# Side-chain choices in a minibinder against UPF0102 protein D6737_09275

The target is D6737_09275, a UPF0102 family protein from Chloroflexota.

Target sequence: MAQARKKLGEYGEHLAAEYLQNNGYTIVETNWRCPHGEIDIIARDHQSIIFVEVKTRRASSTEAAFANITQHKKQRLIKLAYTYLASHQHEQAAWRIDVIAIAVSSTQLPIVEHVEDALGW

Starting design, a 71-residue minibinder: NNNGGPPLTKKTQQQVETLARGLKSYVRQQLDEKKAQKIIAVIDKKAKDANQATPGAIPDQIFDLVSEAKQ

A model of the two together, with the target as the first chain:
């Protein structure tokens, strides 16, 4: 059970990175870590740095993958984003946090849904 | 020449290619290069043949191969 969910999540992050590249984003880094946690994907377009949370579920639709992101998780992601920006001297850069939700089933192609600015500023 | 059925739509071909690239990236992270290349060849073949069957089954088939290769 735990190993199957780990494989699915790891594949989901790789699929999300390929999706972003196909949609005009450049992948800066994956699985960036600091003492406060990690960011799944850091990407950029021509104007912004985009911090991406990837949520992958075994499901026929992405509705379950959009399950509530707690206020605690939102605060942690914001803190991680600021930590990254400061450590790379990008304090003045435009940036946002996106969510990519992925539903994987055996009967259809994985469904990928990308929600920009998903956690709000 | 694959004349086994109608060609995939352009959008579906792109989705299959994205699925395949994600699987190959995953496999390279999980296994040494020699083992990874064997499974990458399988991914390429399945993606090429995807207009025949349920391409949604491909990820689970590859997960099984990775598990076997780790044993």
């Amino acid at each position: 059970m735990a190993q199957a969910r780990k494989k699915l999540g790891e594949y989901g992050e790789h699929l999300a990175a390929e999706y972003l590249q196909n949609n005009g984003y450049t992948i800066v880094e994956t699985n960036w870590r600091c003492p406060h946690g990690e960011i799944d994907i850091i990407a950029r377009d021509h104007q912004s740095i985009i911090f991406v949370e990837v949520k992958t579920r075994r499901a026929s639709s992405t509705e379950a993958a959009f399950a509530n992101i707690t206020q605690h998780k939102k605060q942690r992601l914001i803190k991680l984003a600021y930590t990254y920006l400061a450590s790379h001297q990008h304090e003045q850069a435009a940036w946002r946090i996106d969510v990519i939700a992925i539903a994987v089933s055996s009967t259809q192609l994985p469904i990928v849904e990308h929600v920009e600015d998903a956690l709000g500023w | 020449n694959n004349n086994g059925g109608p060609p995939l739509t352009k959008k579906t071909q792109q989705q299959v290619e994205t699925l395949a690239r994600g699987l190959k990236s995953y496999v390279r992270q999980q296994l040494d290069e020699k083992k990874a290349q064997k499974i990458i060849a399988v991914i390429d073949k399945k993606a090429k043949d995807a207009n025949q069957a349920t391409p949604g089954a491909i990820p689970d088939q590859i997960f099984d191969l990775v598990s076997e290769a780790k044993q």

Much of the site is helical, running from target Lys7 to Asn22, where Leu8, Tyr11, Leu15 and Tyr19 offer nonpolar surface among the polar Glu10, His14 and Glu18. The target also contributes Arg58 from a strand and a loop running from Ser105 to Pro110. The binder faces this site with helices 1 and 3.

All structures and outcomes here are computed rather than measured, so real binding may differ.

## 1. Leu19Met

Leu19, in binder helix 1, rests against Pro110 of the target loop. Replacing it with the longer, unbranched methionine probably impairs binding, and the predicted loss is large.

The mutant cannot be placed reliably on the target, so there are no new contacts to explain the result. The starting design is kept.

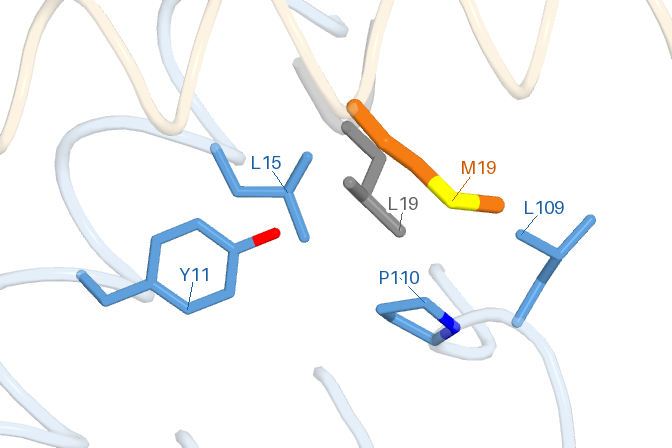
Leu19Met laid onto the earlier design's pose, with the old side chain in gray, the new one in orange, and target Tyr11, Leu15, Leu109 and Pro110 in blue. Dashes in these pictures mark polar contacts in a single prediction; only those that persist from model to model count as bonds in the text.

## 2. Leu19Gln

The same leucine beside target Pro110 now becomes glutamine. Prediction places Leu19Gln far below the starting design.

Again, no dependable binding arrangement emerges. A polar amide may be costly here, because it would give up water for largely nonpolar neighbors. Leu19 stays.

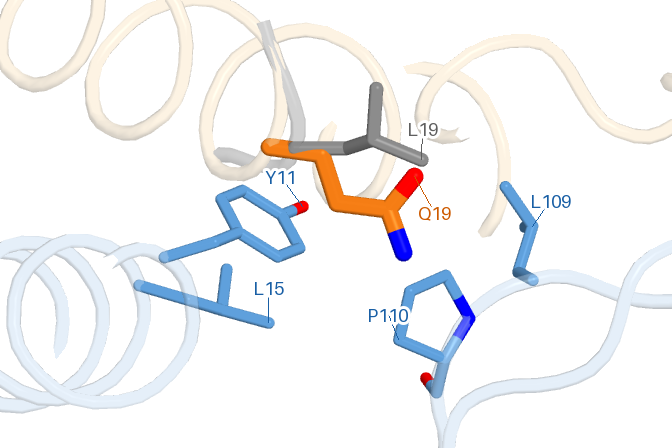
Leu19Gln laid onto the earlier design's pose, with target Tyr11, Leu15, Leu109 and Pro110.

## 3. Asp60Gln

Asp60, in binder helix 3, forms a salt bridge with target Arg58. The Asp60Gln mutant is expected to bind much less tightly than the starting design.

Its position on the target is uncertain. Glutamine can form hydrogen bonds but has no negative charge to pair with arginine, so loss of the salt bridge is a likely cause. Asp60 is retained.

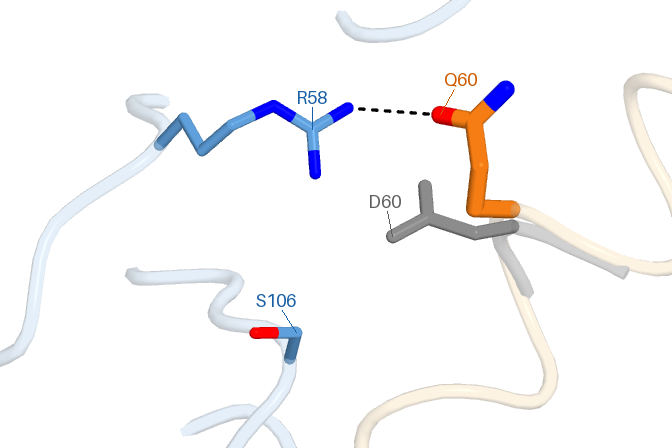
Asp60Gln with target Arg58 and Ser106.

## 4. Thr18Leu

Thr18, in binder helix 1, lies against target Glu18 and hydrogen-bonds to target Asn22. For Thr18Leu, the predicted binding verdict is strongly favorable.

Leucine gives up the hydrogen bond, stays in contact with target Glu18, and reaches target Leu15 and Tyr19. Covering this nonpolar patch is probably worth more than a hydrogen bond that water can replace. The mutant becomes the best design so far, and Leu18 is carried forward.

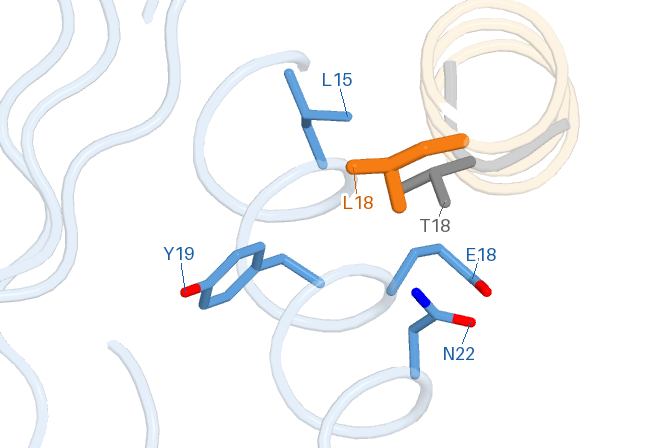
Thr18Leu with target Leu15, Glu18, Tyr19 and Asn22.

## 5. Gly22Asn

Gly22, in binder helix 1, only grazes target Tyr11, His14, Leu15 and Glu18. The computed result for Gly22Asn is much weaker binding than that of the best design so far.

The model finds no convincing complex. Glycine's light contact need not mean spare room: the helices may approach so closely that an added side chain pushes them apart. Gly22 stays.

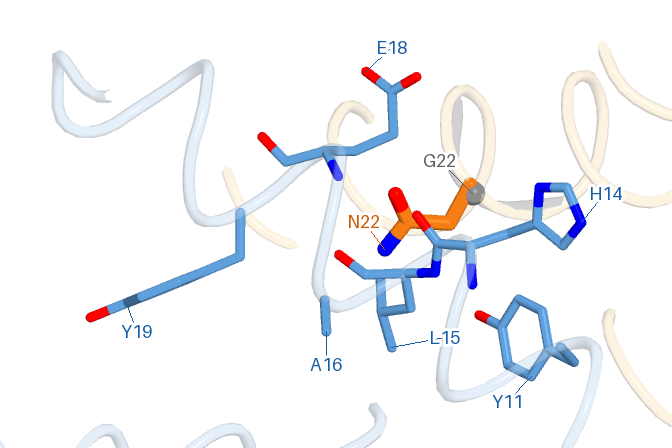
Gly22Asn laid onto the earlier design's pose, with target Tyr11, His14, Leu15, Ala16, Glu18 and Tyr19.

## 6. Gly22Leu

This mutation puts leucine at the same glycine, facing target Tyr11, His14, Leu15 and Glu18. Per the model, Gly22Leu probably impairs recognition of the target severely.

The bound arrangement is again unresolved. Since polar and nonpolar replacements both fare badly, size is a likelier problem than polarity. Glycine is kept.

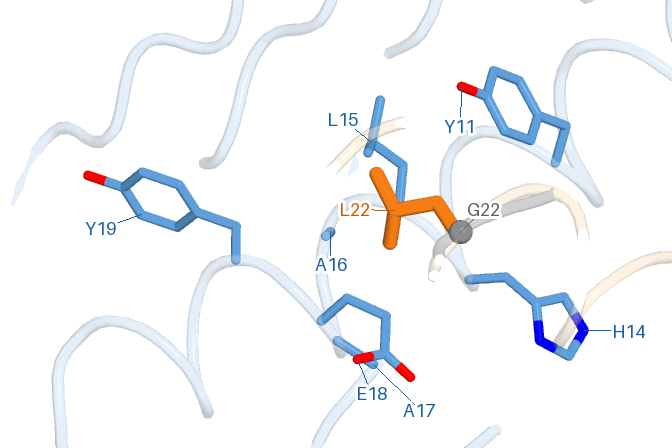
Gly22Leu laid onto the earlier design's pose, with target Tyr11 and His14 through Tyr19.

## 7. Leu18Val

Binder Leu18, which covers target Leu15, Glu18 and Tyr19, is shortened to valine. Leu18Val is predicted to impair binding greatly.

Valine touches target Glu18, Tyr19 and Asn22 but misses Leu15. Elsewhere, the backbone hydrogen bond between binder Ala57 and target Ser106 disappears. Like threonine, valine is short and branches near the backbone, which suggests that reaching target Leu15 matters. Leu18 stays.

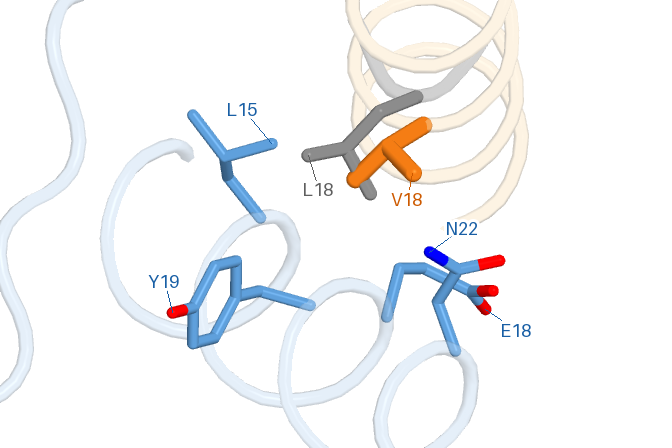
Leu18Val with target Leu15, Glu18, Tyr19 and Asn22.

## 8. Phe63Leu

Phe63, in binder helix 3, sets its ring against target Leu8 and Tyr11. Modelling of Phe63Leu places it far below the best design so far.

No trustworthy contacts can be read for this mutant. Leucine is still hydrophobic, but it may lack the reach and flat face that let phenylalanine fit this surface. Phe63 is retained.

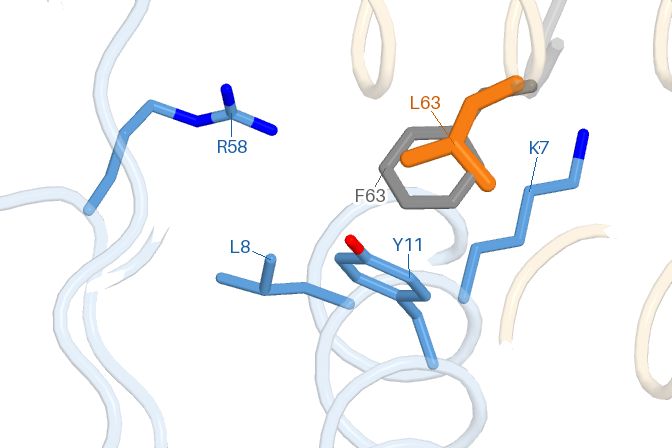
Phe63Leu with target Lys7, Leu8, Tyr11 and Arg58.

## 9. Leu18Phe

Binder Leu18, on the patch formed by target Leu15, Glu18 and Tyr19, becomes aromatic. By prediction, the Leu18Phe mutant should bind far less tightly than the best design so far.

Phenylalanine keeps these partners and adds target Val112, so the contacts alone do not explain the loss. Perhaps the rigid ring fits awkwardly, whereas leucine reaches the patch without crowding it. Leu18 is kept.

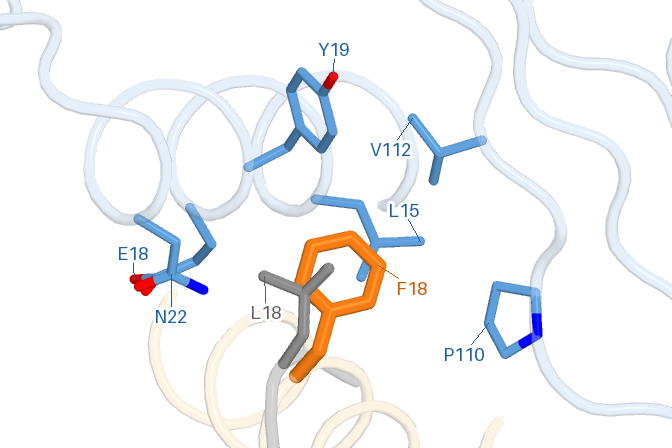
Leu18Phe with target Leu15, Glu18, Tyr19, Asn22, Pro110 and Val112.

## 10. Leu23Phe

Leu23, in binder helix 1, leans on target Tyr11. For Leu23Phe, the computed verdict on binding is strongly unfavorable.

The mutant has no well-defined placement. Binder Tyr26 and Phe63 also gather around target Tyr11, so there may be too little space for another ring. Leu23 stays.

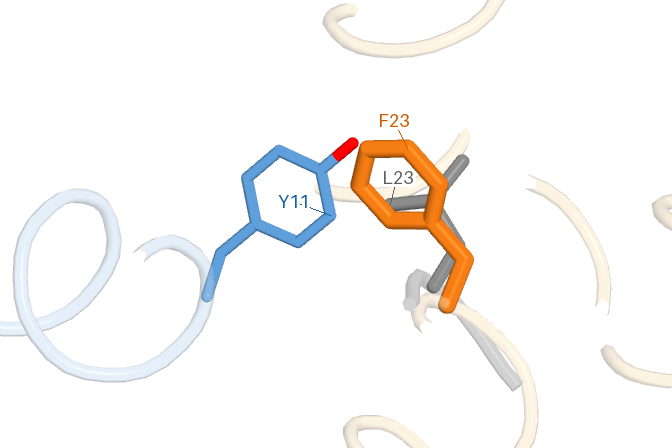
Leu23Phe laid onto the earlier design's pose, with target Tyr11.

## 11. Arg21Pro

Arg21, in binder helix 1, lies along target Glu18, forms a salt bridge with it, and hydrogen-bonds to target Asn22. Computation gives much weaker binding for Arg21Pro.

The model cannot settle on a complex. Proline cannot supply these polar interactions, and it lacks the backbone NH needed within a helix. Either effect could be responsible, and this mutant does not separate them. Arg21 is retained.

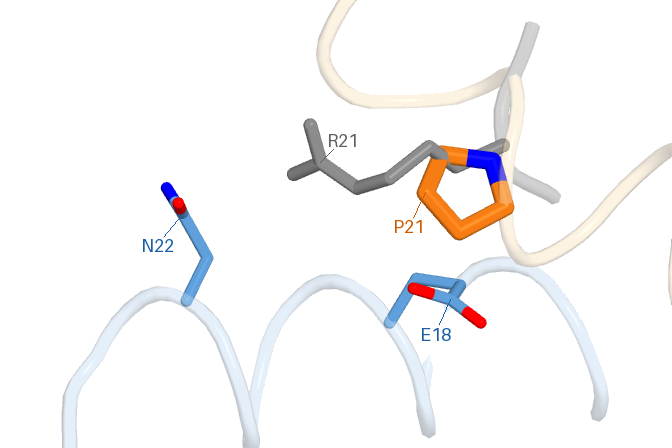
Arg21Pro laid onto the earlier design's pose, with target Glu18 and Asn22.

## 12. Gln29Val

In the best design so far, Gln29 of binder helix 1 rests against target His14. Per the model, Gln29Val probably leaves recognition of the target about the same.

Valine touches the same histidine, suggesting that modest contact is enough and the amide is dispensable. With no clear gain, Gln29 stays.

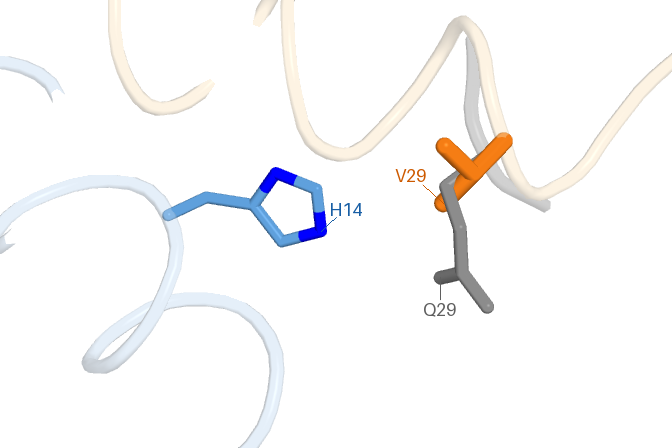
Gln29Val with target His14.

## 13. Phe63Val

Binder Phe63, in contact with target Leu8 and Tyr11, is cut back to valine. Phe63Val probably impairs binding, by a wide predicted margin.

As with leucine at this position, the model offers no reliable complex. Both results fit the idea that a smaller aliphatic side chain leaves the ring's space unfilled. Phe63 is kept.

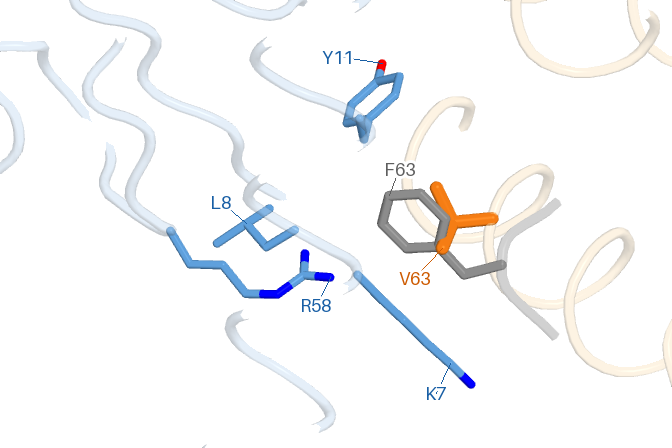
Phe63Val with target Lys7, Leu8, Tyr11 and Arg58.

## 14. Leu19Met

Binder Leu19, still against target Pro110, again becomes methionine, this time with Leu18 beside it. Prediction places Leu19Met above the best design so far.

Met19 contacts target Leu109 as well as Pro110, and a backbone hydrogen bond links it to target Tyr11. The same mutation fares very badly in mutant 1, which differs only in having Thr18. Leu18 may anchor the helix well enough for flexible methionine to settle against the loop. A mutation's value can thus depend on its neighbors. Met19 is carried forward with Leu18.

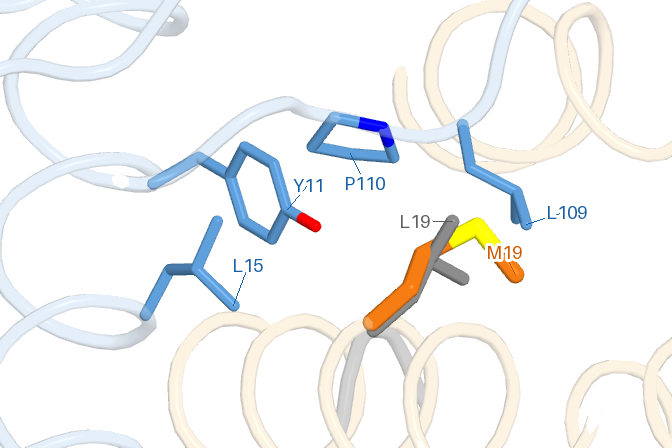
Leu19Met with target Tyr11, Leu15, Leu109 and Pro110.

## 15. Val16Ser

Val16, in binder helix 1, touches target Leu109. The Val16Ser mutant is expected to bind less tightly than the best design so far.

Serine still meets that leucine, but the backbone hydrogen bond between binder Met19 and target Tyr11 is lost. A small hydroxyl side chain is probably a poorer partner for leucine and may let the helix shift. Val16 stays.

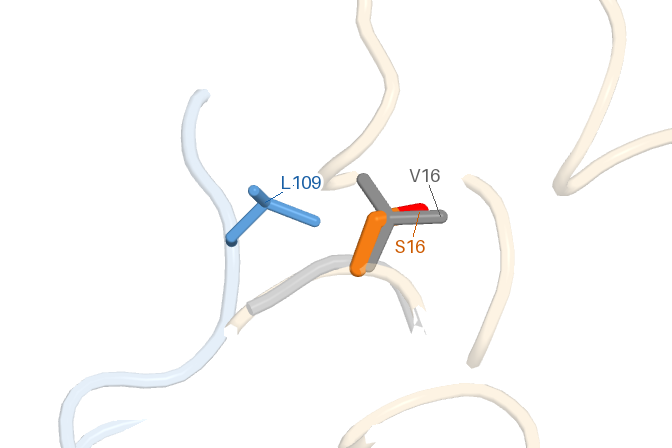
Val16Ser with target Leu109.

## 16. Pro55Ala

Pro55, in binder helix 3, also sits against target Leu109. For Pro55Ala, the modelled binding verdict is favorable.

Alanine has the same partner, so the contacts do not account for the gain. Removing the proline ring may allow the backbone to sit more comfortably beside the target loop. Ala55 joins Leu18 and Met19 in the best design so far.

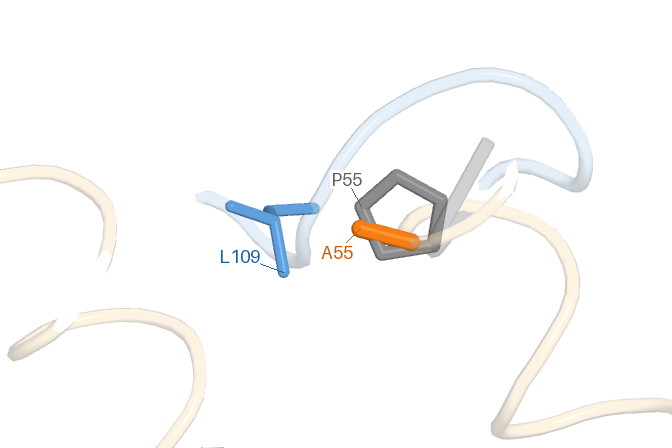
Pro55Ala with target Leu109.

## 17. Phe63Tyr

Binder Phe63, whose packing partner is now target Tyr11, gains a hydroxyl group. The computed result for Phe63Tyr is much weaker binding.

The ring still meets target Tyr11, but binder Met19 loses its backbone hydrogen bond to that residue. The hydroxyl may crowd the site or be costly to bury. Together with the leucine and valine results, this suggests a need for a ring with a nonpolar tip. Phe63 is retained.

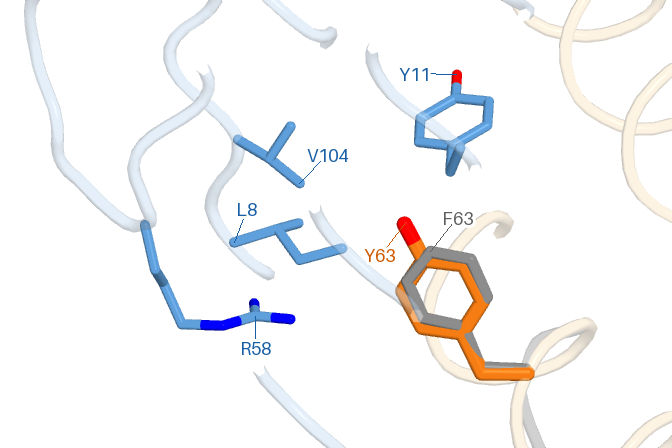
Phe63Tyr with target Leu8, Tyr11, Arg58 and Val104.

## 18. Ala55Ile

Binder Ala55, beside target Leu109, grows to isoleucine. Per the model, Ala55Ile probably leaves recognition of the target essentially unchanged.

Isoleucine keeps that contact, while a hydrogen bond between binder Gln29 and target His14, present in the Ala55 design, is lost. Since alanine and isoleucine fare alike, removing proline probably matters more than side-chain size. Ala55 stays.

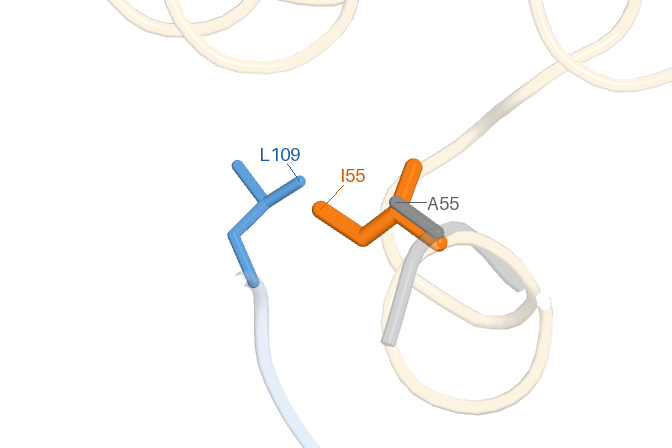
Ala55Ile with target Leu109.

## The resulting design

The best design overall is mutant 16, which carries Thr18Leu, Leu19Met and Pro55Ala. It is predicted to bind far better than the starting design, and its interface is modelled with confidence.

Final sequence: NNNGGPPLTKKTQQQVELMARGLKSYVRQQLDEKKAQKIIAVIDKKAKDANQATAGAIPDQIFDLVSEAKQ

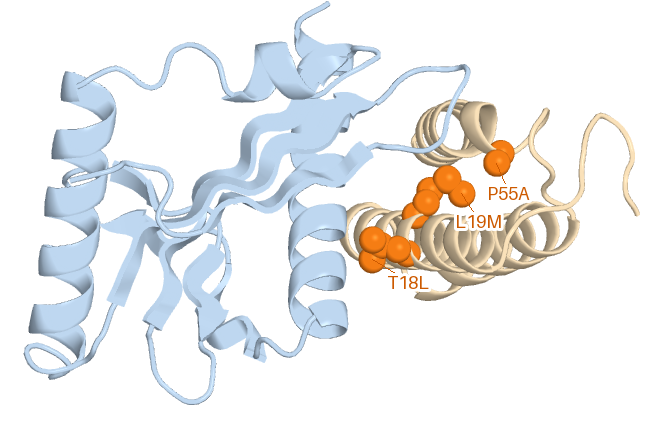
The whole final complex, with the target in pale blue, the binder in pale orange, and the side chains of Thr18Leu, Leu19Met and Pro55Ala as orange spheres.

## What this target wants from a binder

Along the target's helical surface, the predictions favor closely fitted nonpolar side chains. Binder position 18 does best with leucine over target Leu15 and Tyr19, well ahead of threonine, valine or phenylalanine. Around target Tyr11, they favor binder Leu23 and Phe63, with glycine at position 22, where room appears scarce.

At target Leu109 and Pro110, the preferred binder residues are valine at 16, alanine or isoleucine at 55, and methionine at 19, the last only once Leu18 is present.

The predictions also favor keeping binder Arg21 opposite target Glu18 and binder Asp60 opposite target Arg58, while position 29 accepts glutamine or valine. Binder Ser25, Tyr26, Gln30, Ala57 and Ser67 make further modelled contacts, but no mutant tests their importance.

The changes to avoid in the binder, by these predictions, are added bulk at 22 or 23, polar replacements at 16 or 19, proline at 21, loss of the charge at 60, and either a smaller side chain or an added hydroxyl at 63.